Side-chain swaps in an antibody Fv designed against a hemerythrin-like protein

The starting design was an antibody Fv that sat across the helices of a hemerythrin-like domain-containing protein from Burkholderiales. All structures described here were generated by computer, and every effect on binding was predicted from them, not measured.

Target sequence: MADDVAHHAELVQELVNDHRQLLEAYHGLKRSADDGDITAFRAALARFKSLLVPHVVKEAYKVYTYLRQTLKARGDMDAYQRVNGYKAEMGHIGEAAIQFIDTYTQAQDDDIDFEQVRSALREIGVLLGDRIRREEADLYPLYRTLN

Starting design: VH: QVQLVQSGAEVKKPGSSVKVSCKASGGTLRRSIIGWVRQAPGQGLEWVGSVIVLLRFPNYARKFQGRVTITADKSSNIAYMELTSLRFEDTAVYYCARSRFEGGRDGFDLGDGAMDVWGQGTTVTVSS VL: QSALTQPPSASGSPGQSVTISCTGTYNDVGGYQDVSWYQQHAGKVPKLMIFEDDIRASGVPDRFSGSKSGNTASLTVSGLQAEDEADYYCSSIGSSDGETVFGGGTKLTVL

Structure prediction before any mutation:
Amino acid sequence: MADDVAHHAELVQELVNDHRQLLEAYHGLKRSADDGDITAFRAALARFKSLLVPHVVKEAYKVYTYLRQTLKARGDMDAYQRVNGYKAEMGHIGEAAIQFIDTYTQAQDDDIDFEQVRSALREIGVLLGDRIRREEADLYPLYRTLN
Amino acid sequence: QVQLVQSGAEVKKPGSSVKVSCKASGGTLRRSIIGWVRQAPGQGLEWVGSVIVLLRFPNYARKFQGRVTITADKSSNIAYMELTSLRFEDTAVYYCARSRFEGGRDGFDLGDGAMDVWGQGTTVTVSS
Amino acid sequence: QSALTQPPSASGSPGQSVTISCTGTYNDVGGYQDVSWYQQHAGKVPKLMIFEDDIRASGVPDRFSGSKSGNTASLTVSGLQAEDEADYYCSSIGSSDGETVFGGGTKLTVL
């Protein structure tokens, strides 16, 4: 229990740090698209993916599974259902980001239209920012409360 | 209803490698976790590892770290497990299995790890 | 050695009830880890029977039930029938590394 509690506190700080790195990588994508720099864009895209995938997996296994199972075990079915709904909603945001990454990773240089990239990045930026705000304001405090 | 069909039996020498395939029909693997479970003769079930297909994110049992590679091809609906540096104790039936899908159509579903669809198994025999 | 401990065997007469235990640690069973149960007849592939501690998989008779208390999960087979003779495995995902673990298995004999 004591070791589990210490690990859980460090987990939330680690996840918040992931969010800062993800936002930095997103801004790198935006800058490279604004500059029309294909080489910089491909590097920024690879970095964004390298940060996003481990973060999403970490949240799934260490936050959502823990919250869902702990709340079910305690019999708090109202909170359990809210977490399930929150998980499903946040999953849509993650998939949109993965689809963006897949699309432009596979595109030929001549097929990349930076007007379209900037438009997609504005949408991703809104979704990412909303997810980060809600996780830090609602989800992570709930996690801390149960630990 | 998703069905998983695995590649045929293999006889291998110690030190060699094996790659077992697991093809889905009747549905897509895109939103699945594909796990690999082996069973040595007369023994119980042992988890080897898994892959989150959409993310191409593998997770391996510590015992197999460095010897196993688990991959998936979303377009062909096939998952693979490759085990290298084969030993006599790797003789087993190797199953692929899909973890139970709980999520909506558009979200990631990392479920509870329950494996609700199993392949028929692939016998791998390591002998000299 | 398996991280989840099951008795190696269990037995009962037709119509009776048998309970198979699965004991692990807080991080494997007692905390927040869901336990699943699989049935495997000789020479056959495993079949999911119970998931999320106590939910029956599709097509599983209601005489199979699951429960969990503390660090021990249990599978109860009531109204025992000859076809219930099989090996039974519990399973969970470990909290620290995301690895799936299986119990050592229990051979259920119908007398």

Binder residues carry the prefix H: or L: for the heavy or light chain, and target residues have none. Numbering is sequential along each chain.

On the heavy chain, H:Arg30 and H:Arg31 formed salt bridges with Glu95, as did the framework residue H:Lys74 with Asp102. In CDR-H2, H:Leu55 and H:Phe57 covered a nonpolar patch of Val53, Val57 and Ile98. CDR-H3 set H:Asp106 against His92, H:Phe108 against Val56 and Glu95, and H:Leu110 against Ala60. On the light chain, CDR-L1 and CDR-L2 gathered around Tyr66, Arg68, Gln69 and Lys72, while L:Ile93 rested on Tyr61. Each candidate was built from and compared with the baseline, meaning the best design up to that point.

Candidate 1. The swaps L:E52R/L:D54Y removed acidic side chains from CDR-L2. L:Glu52 had made a salt bridge with Arg68 and a backbone hydrogen bond with Lys72, which L:Asp54 only grazed. Predicted affinity fell, and the starting design remained the baseline. The variant could not be placed reliably on the target, so repulsion between the new arginine and this basic patch is only a plausible explanation.

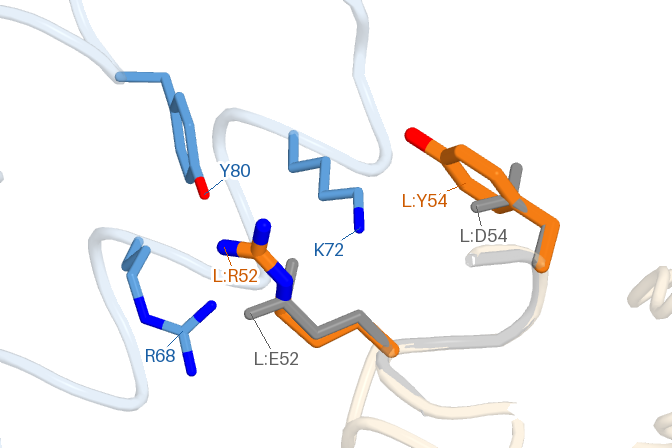
L:E52R/L:D54Y is laid onto the earlier pose near Arg68, Lys72 and Tyr80, with old side chains gray, new ones orange and target residues blue. These views use one predicted model apiece and draw its polar contacts as dashes; the text counts only contacts that most of the models share.

Candidate 2. H:G107P/H:L110I altered CDR-H3, where H:Gly107 had brushed Gly91, His92 and Glu95, and H:Leu110 had lain against Ala60. The pair came out ahead in the prediction and became the baseline. H:Pro107 pressed on Glu95, H:Ile110 met Tyr61, and H:Asp109 reached Lys87, although L:Gln33 and L:Glu52 lost their polar links to the target. Proline may have stiffened the loop while adding contact surface, but neither swap was tested alone.

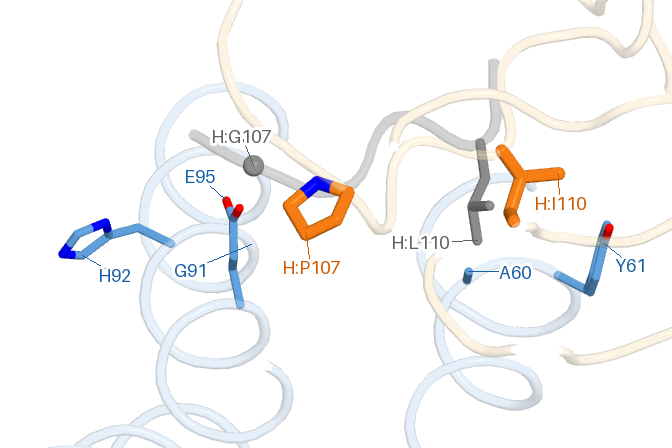
H:G107P/H:L110I is shown with Ala60, Tyr61, Gly91, His92 and Glu95.

Candidate 3. In CDR-H1, H:R31H replaced an arginine that was paired with Glu95. The calculation disfavored the swap, and it was dropped. H:His31 scarcely reached the glutamate. Being shorter and mostly uncharged at neutral pH, histidine was probably a poor substitute in the salt bridge.

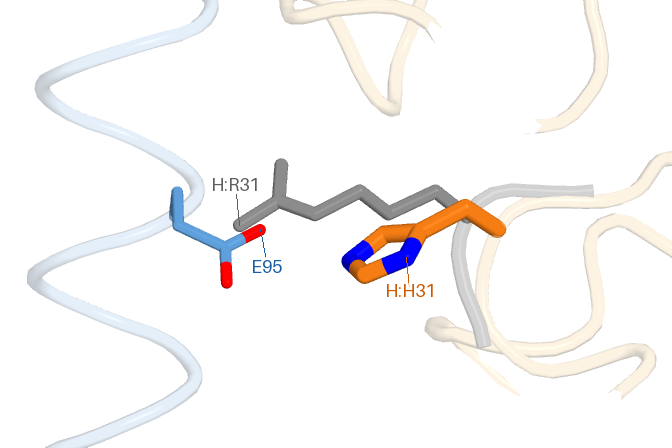
H:R31H is shown beside Glu95.

Candidate 4. H:F57Y/L:D34Y put a tyrosine into each chain. In the baseline, H:Phe57 lay on Val57, and L:Asp34 of CDR-L1 now made only glancing contact with Gln69. This combination came out behind in the prediction and was set aside. H:Tyr57 stayed on Val57 and L:Tyr34 settled against Gln69, while H:Arg56 came close to the similarly charged Lys49. These contacts did not clearly account for the loss.

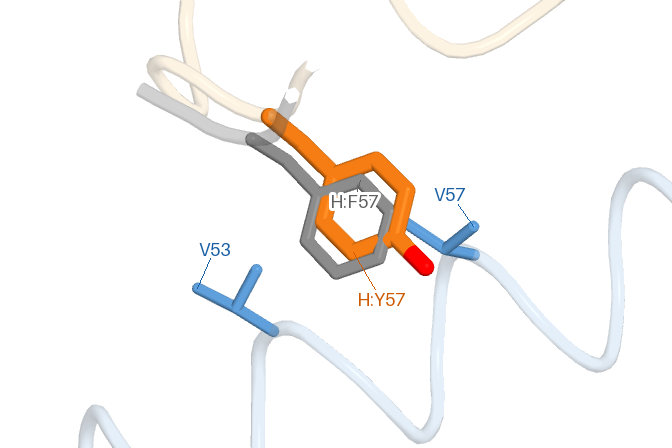
H:F57Y is shown with Val53 and Val57.

Candidate 5. H:F108I/H:I110L exchanged a CDR-H3 ring for a branched side chain and restored the original leucine nearby. H:Phe108 had covered Val56, Gly91 and Gly94, and H:Ile110 had touched Tyr61. The swaps were predicted to be harmful together, so the baseline stood. H:Leu110 contacted both Ala60 and Tyr61, but H:Ile108 retained only Val56. Uncovering the glycines may have been costly, though the reversion could also have contributed.

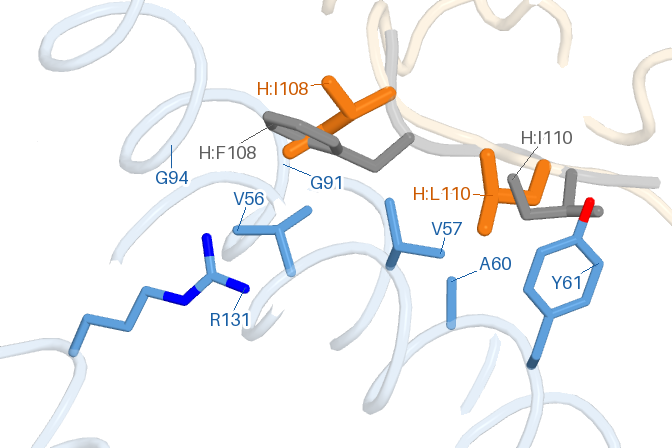
H:F108I/H:I110L is shown among Val56, Val57, Ala60, Tyr61, Gly91, Gly94 and Arg131.

Candidate 6. H:F57Y/L:D34F again changed the phenylalanine on Val57 and the aspartate at the edge of Gln69. Predicted affinity rose, and both swaps were carried forward. H:Tyr57 spanned Val53 and Val57, and L:Phe34 lay along Arg68, Gln69 and Lys72. Salt bridges returned between H:Lys74 and Asp102 and between L:Glu52 and Arg68. Only the hydroxyl of L:Tyr34 distinguished candidate 4 from this design, suggesting that a plain ring better suited the carbon stems of those polar target side chains. The separate effect of H:F57Y remained unknown.

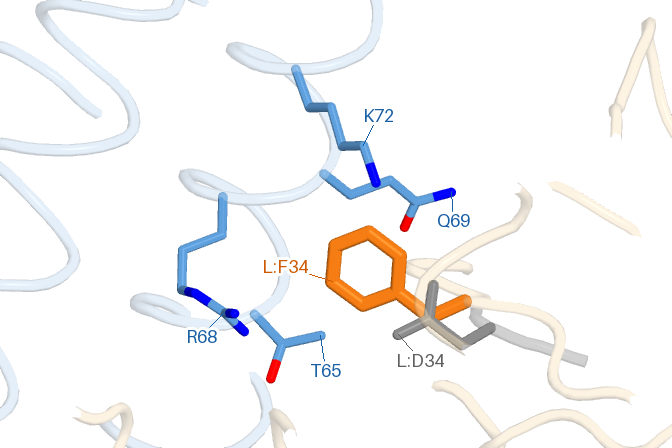
L:D34F is shown with Thr65, Arg68, Gln69 and Lys72.

Candidate 7. H:R105D reversed the charge of a CDR-H3 residue that only skimmed Ala88. It was disfavored by the calculation and discarded. The aspartate made the same faint contact, leaving no direct explanation. Extra negative charge beside H:Asp106 and H:Asp109 might have unsettled the loop.

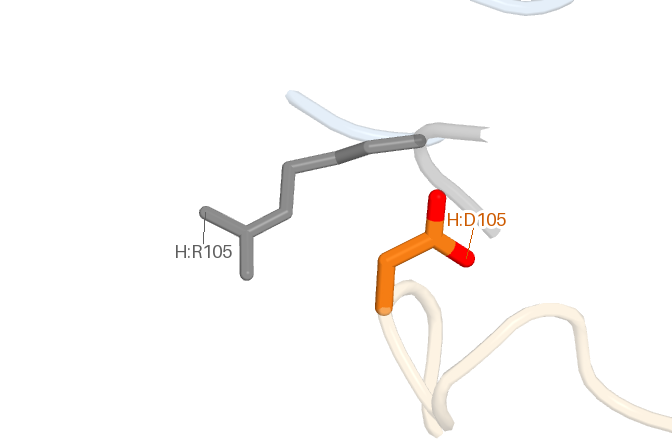
H:R105D is shown with the old binder laid onto the new pose and no target residue close enough to draw.

Candidate 8. H:F108L replaced the CDR-H3 phenylalanine, which by now had no consistent contact with the target. The swap was predicted to be helpful and entered the baseline. H:Leu108 fitted against Gly91 and Gly94, and neighboring H:Pro107 gained contact with His92. Glycines leave a shallow hollow on a helix, which leucine may have filled more easily than a rigid ring or the β-branched isoleucine of candidate 5.

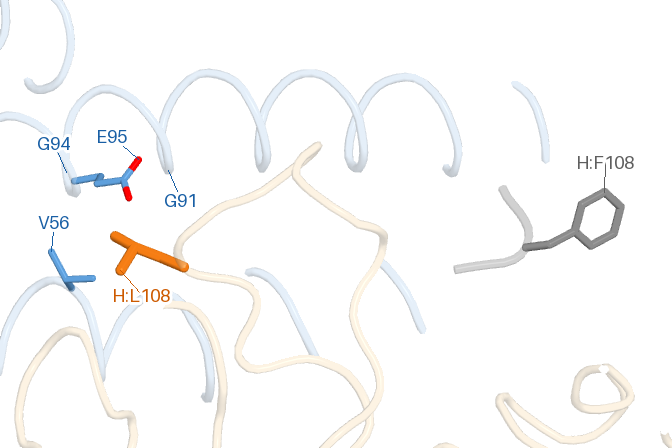
H:F108L is shown near Val56, Gly91, Gly94 and Glu95, with the old binder laid onto the new pose.

Candidate 9. H:R105D/L:Y32F combined the earlier charge reversal with removal of a hydroxyl in CDR-L1. H:Arg105 now had a backbone hydrogen bond to His92, while L:Tyr32 had one to Gln69 and leaned on Tyr66. Predicted affinity fell, and neither swap was kept. H:Asp105 added a further hydrogen bond to His92, and L:Phe32 touched Thr65 and Tyr66 but lost the Gln69 bond. L:Phe34 also slipped off Arg68 and Lys72. Those losses may have mattered, but H:R105D had already been disfavored alone, so L:Y32F could not be singled out.

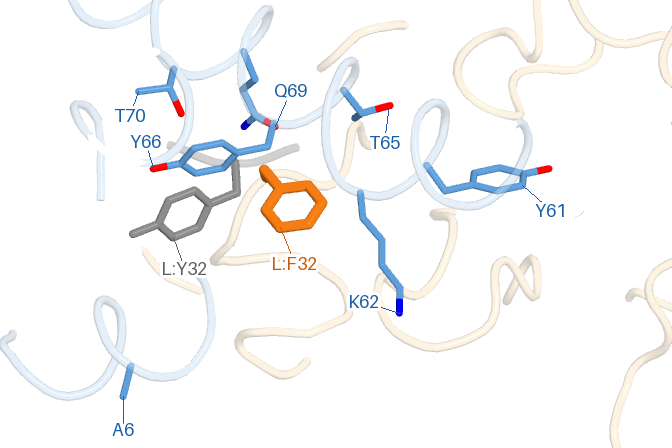
L:Y32F is shown with Ala6, Tyr61, Lys62, Thr65, Tyr66, Gln69 and Thr70.

Candidate 10. L:G98L added a side chain in CDR-L3, where glycine had barely met Tyr61. The candidate came out far behind in the prediction and was rejected. L:Leu98 did pack against Tyr61, while H:Arg105 lost its backbone hydrogen bond to His92. The branched side chain may have shifted the fit, but the contacts did not explain so large a drop.

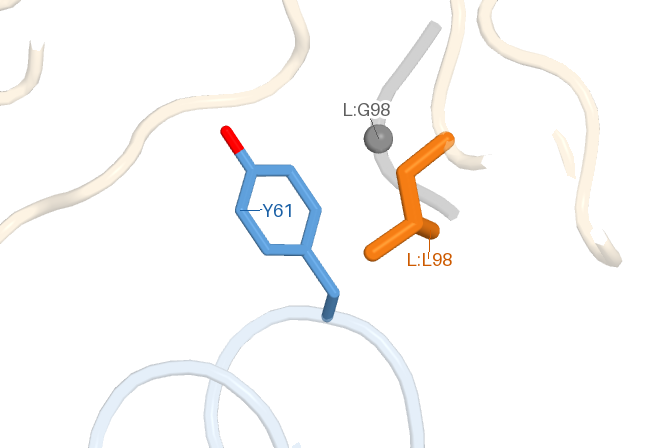
L:G98L is shown beside Tyr61.

Candidate 11. H:L54K/L:G98K substituted lysines for a CDR-H2 leucine lying on Glu95 and Ile98 and for the glycine near Tyr61. Predicted affinity fell sharply, leaving the baseline unchanged. No dependable model of the complex emerged. Burying a charge against Ile98, or placing one near Lys62, could have been unfavorable, but the effects could not be separated.

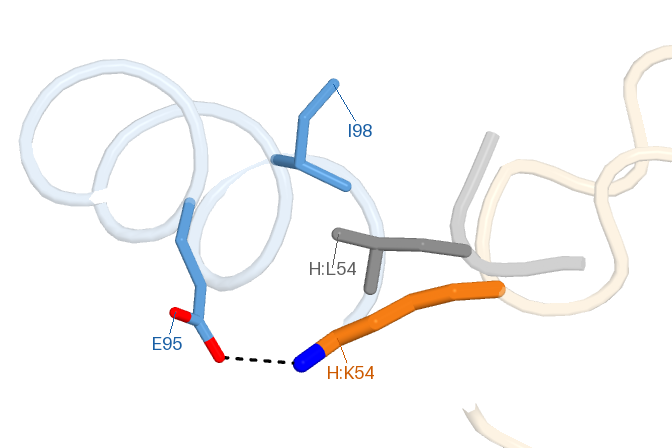
H:L54K is shown with Glu95 and Ile98.

Candidate 12. L:G98Y placed an aromatic ring at the same glycine on the fringe of Tyr61. The calculation favored it, and it became the baseline. L:Tyr98 lay across Val57, Tyr61 and Lys62, and L:Ile93 regained Tyr61, although L:Tyr32 and L:Gln33 lost backbone hydrogen bonds to Gln69. The flat ring apparently covered a surface that leucine had matched poorly, so shape seemed to matter more than added bulk.

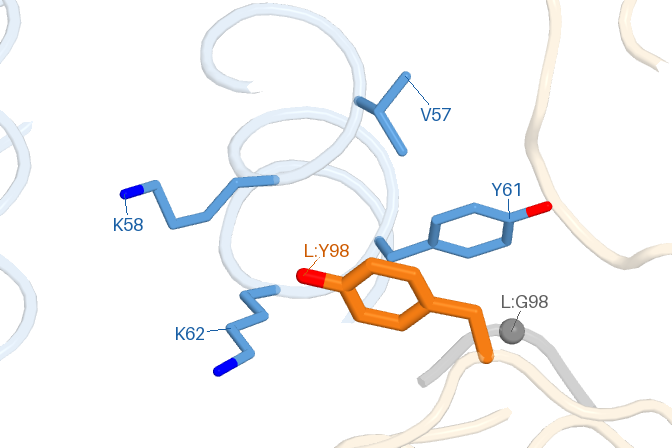
L:G98Y is shown with Val57, Lys58, Tyr61 and Lys62.

Candidate 13. H:I33E/L:I55E introduced glutamates into CDR-H1 and CDR-L2. H:Ile33 had made no lasting target contact, and L:Ile55 had just reached Lys72. The pair was predicted to be harmful and was not retained. Nevertheless, H:Glu33 hydrogen-bonded to Tyr61 and L:Glu55 formed a salt bridge with Lys72. These bonds may not have repaid the cost of stripping water from the charges or losing the isoleucines' packing within the antibody.

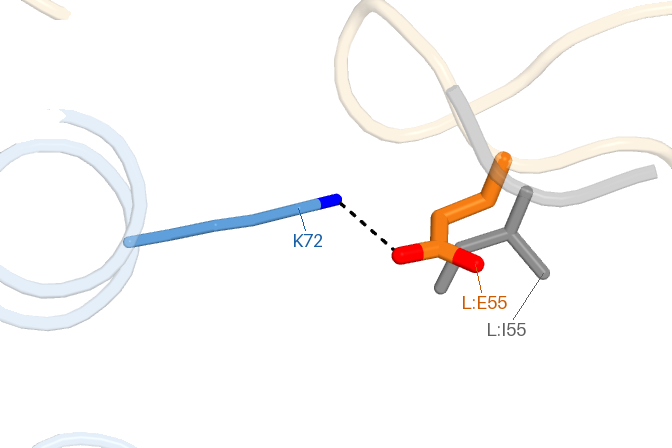
L:I55E is shown beside Lys72.

Candidate 14. H:S32D changed a CDR-H1 serine that had no regular partner on the target. It came out behind in the prediction and was dropped. The aspartate found no partner either, while H:Arg105 lost its bond to His92 and H:Asp106 its salt bridge to Lys87. The effect was probably indirect, passing through CDR-H3.

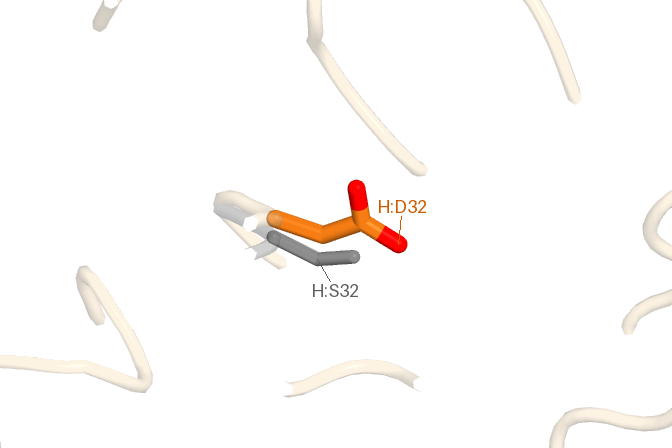
H:S32D is shown with no target residue near enough to draw.

Candidate 15. H:E102T/L:D53N neutralized acids in CDR-H3 and CDR-L2, neither of which steadily engaged the target. The calculation disfavored the pair, and the baseline held. H:Thr102 brushed Arg68 and Lys87, and L:Asn53 brushed Gln69. The contacts offered no clear cause, although the acids may have attracted this basic surface from a distance.

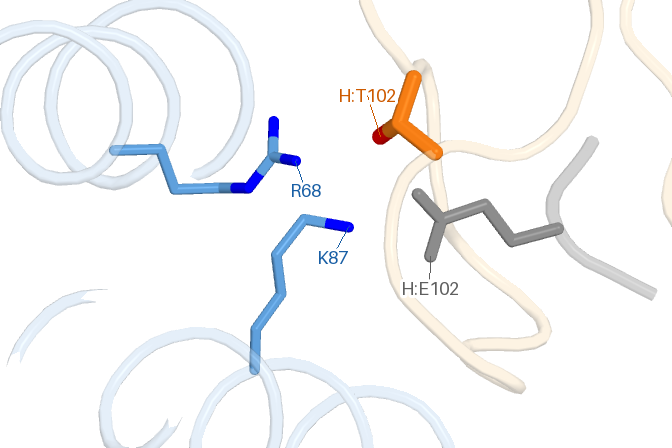
H:E102T is shown near Arg68 and Lys87, with the old binder laid onto the new pose.

Candidate 16. H:L55D replaced the CDR-H2 leucine that spanned Val53 and Ile98. Predicted affinity fell steeply, and the swap was rejected. H:Asp55 touched only Val53, and the salt bridge from H:Asp106 to Lys87 disappeared. A short, charged side chain probably sacrificed hydrophobic packing while finding nothing on this patch to offset its charge.

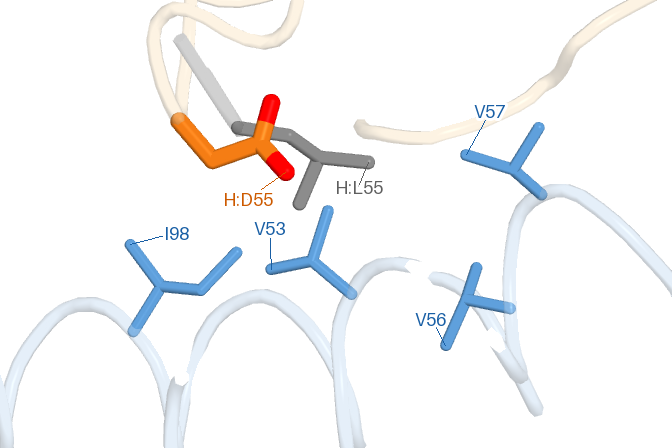
H:L55D is shown with Val53, Val56, Val57 and Ile98.

The best design overall was candidate 12, which carried H:F57Y/H:G107P/H:F108L/H:L110I and L:D34F/L:G98Y. It came out far ahead of the starting design in the prediction, and its interface was modelled with confidence.

Final design: VH: QVQLVQSGAEVKKPGSSVKVSCKASGGTLRRSIIGWVRQAPGQGLEWVGSVIVLLRYPNYARKFQGRVTITADKSSNIAYMELTSLRFEDTAVYYCARSRFEGGRDPLDIGDGAMDVWGQGTTVTVSS VL: QSALTQPPSASGSPGQSVTISCTGTYNDVGGYQFVSWYQQHAGKVPKLMIFEDDIRASGVPDRFSGSKSGNTASLTVSGLQAEDEADYYCSSIGSSDYETVFGGGTKLTVL

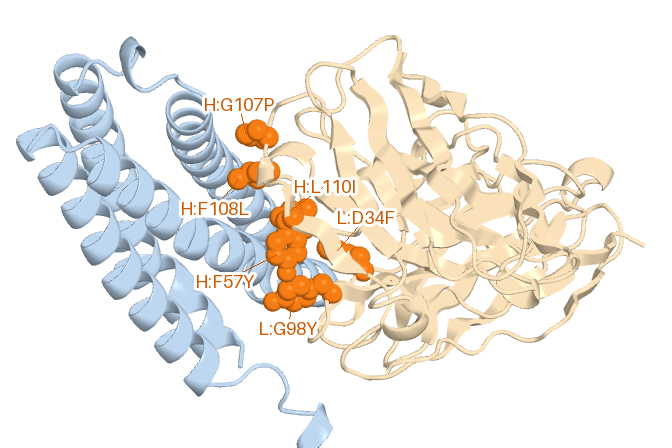
The final complex is shown with the target pale blue, the binder pale orange and the side chains that differ from the start as orange spheres.

Against this target, the predictions favored well-fitted nonpolar side chains bordered by complementary charges. In the heavy chain, that meant H:Leu54, H:Leu55 and H:Tyr57 over the Val53, Val57 and Ile98 patch, H:Pro107 and H:Leu108 along the helix from Gly91 to Glu95, and H:Ile110 on Ala60 and Tyr61. In the light chain, it meant rings, with L:Phe34 on Arg68 and Gln69 and L:Tyr98 across Val57, Tyr61 and Lys62. Around these, the favored design paired H:Arg30 and H:Arg31 with Glu95, H:Lys74 with Asp102, H:Asp106 and H:Asp109 with Lys87, and L:Glu52 and L:Asp54 with the Arg68 and Lys72 patch.

The calculation disfavored candidates that put charges in place of the CDR-H2 leucines, gave up established salt bridges, or used leucine in place of L:Gly98. It also went against those that introduced acids at H:Ser32, H:Ile33 or H:Arg105, even where new polar bonds appeared.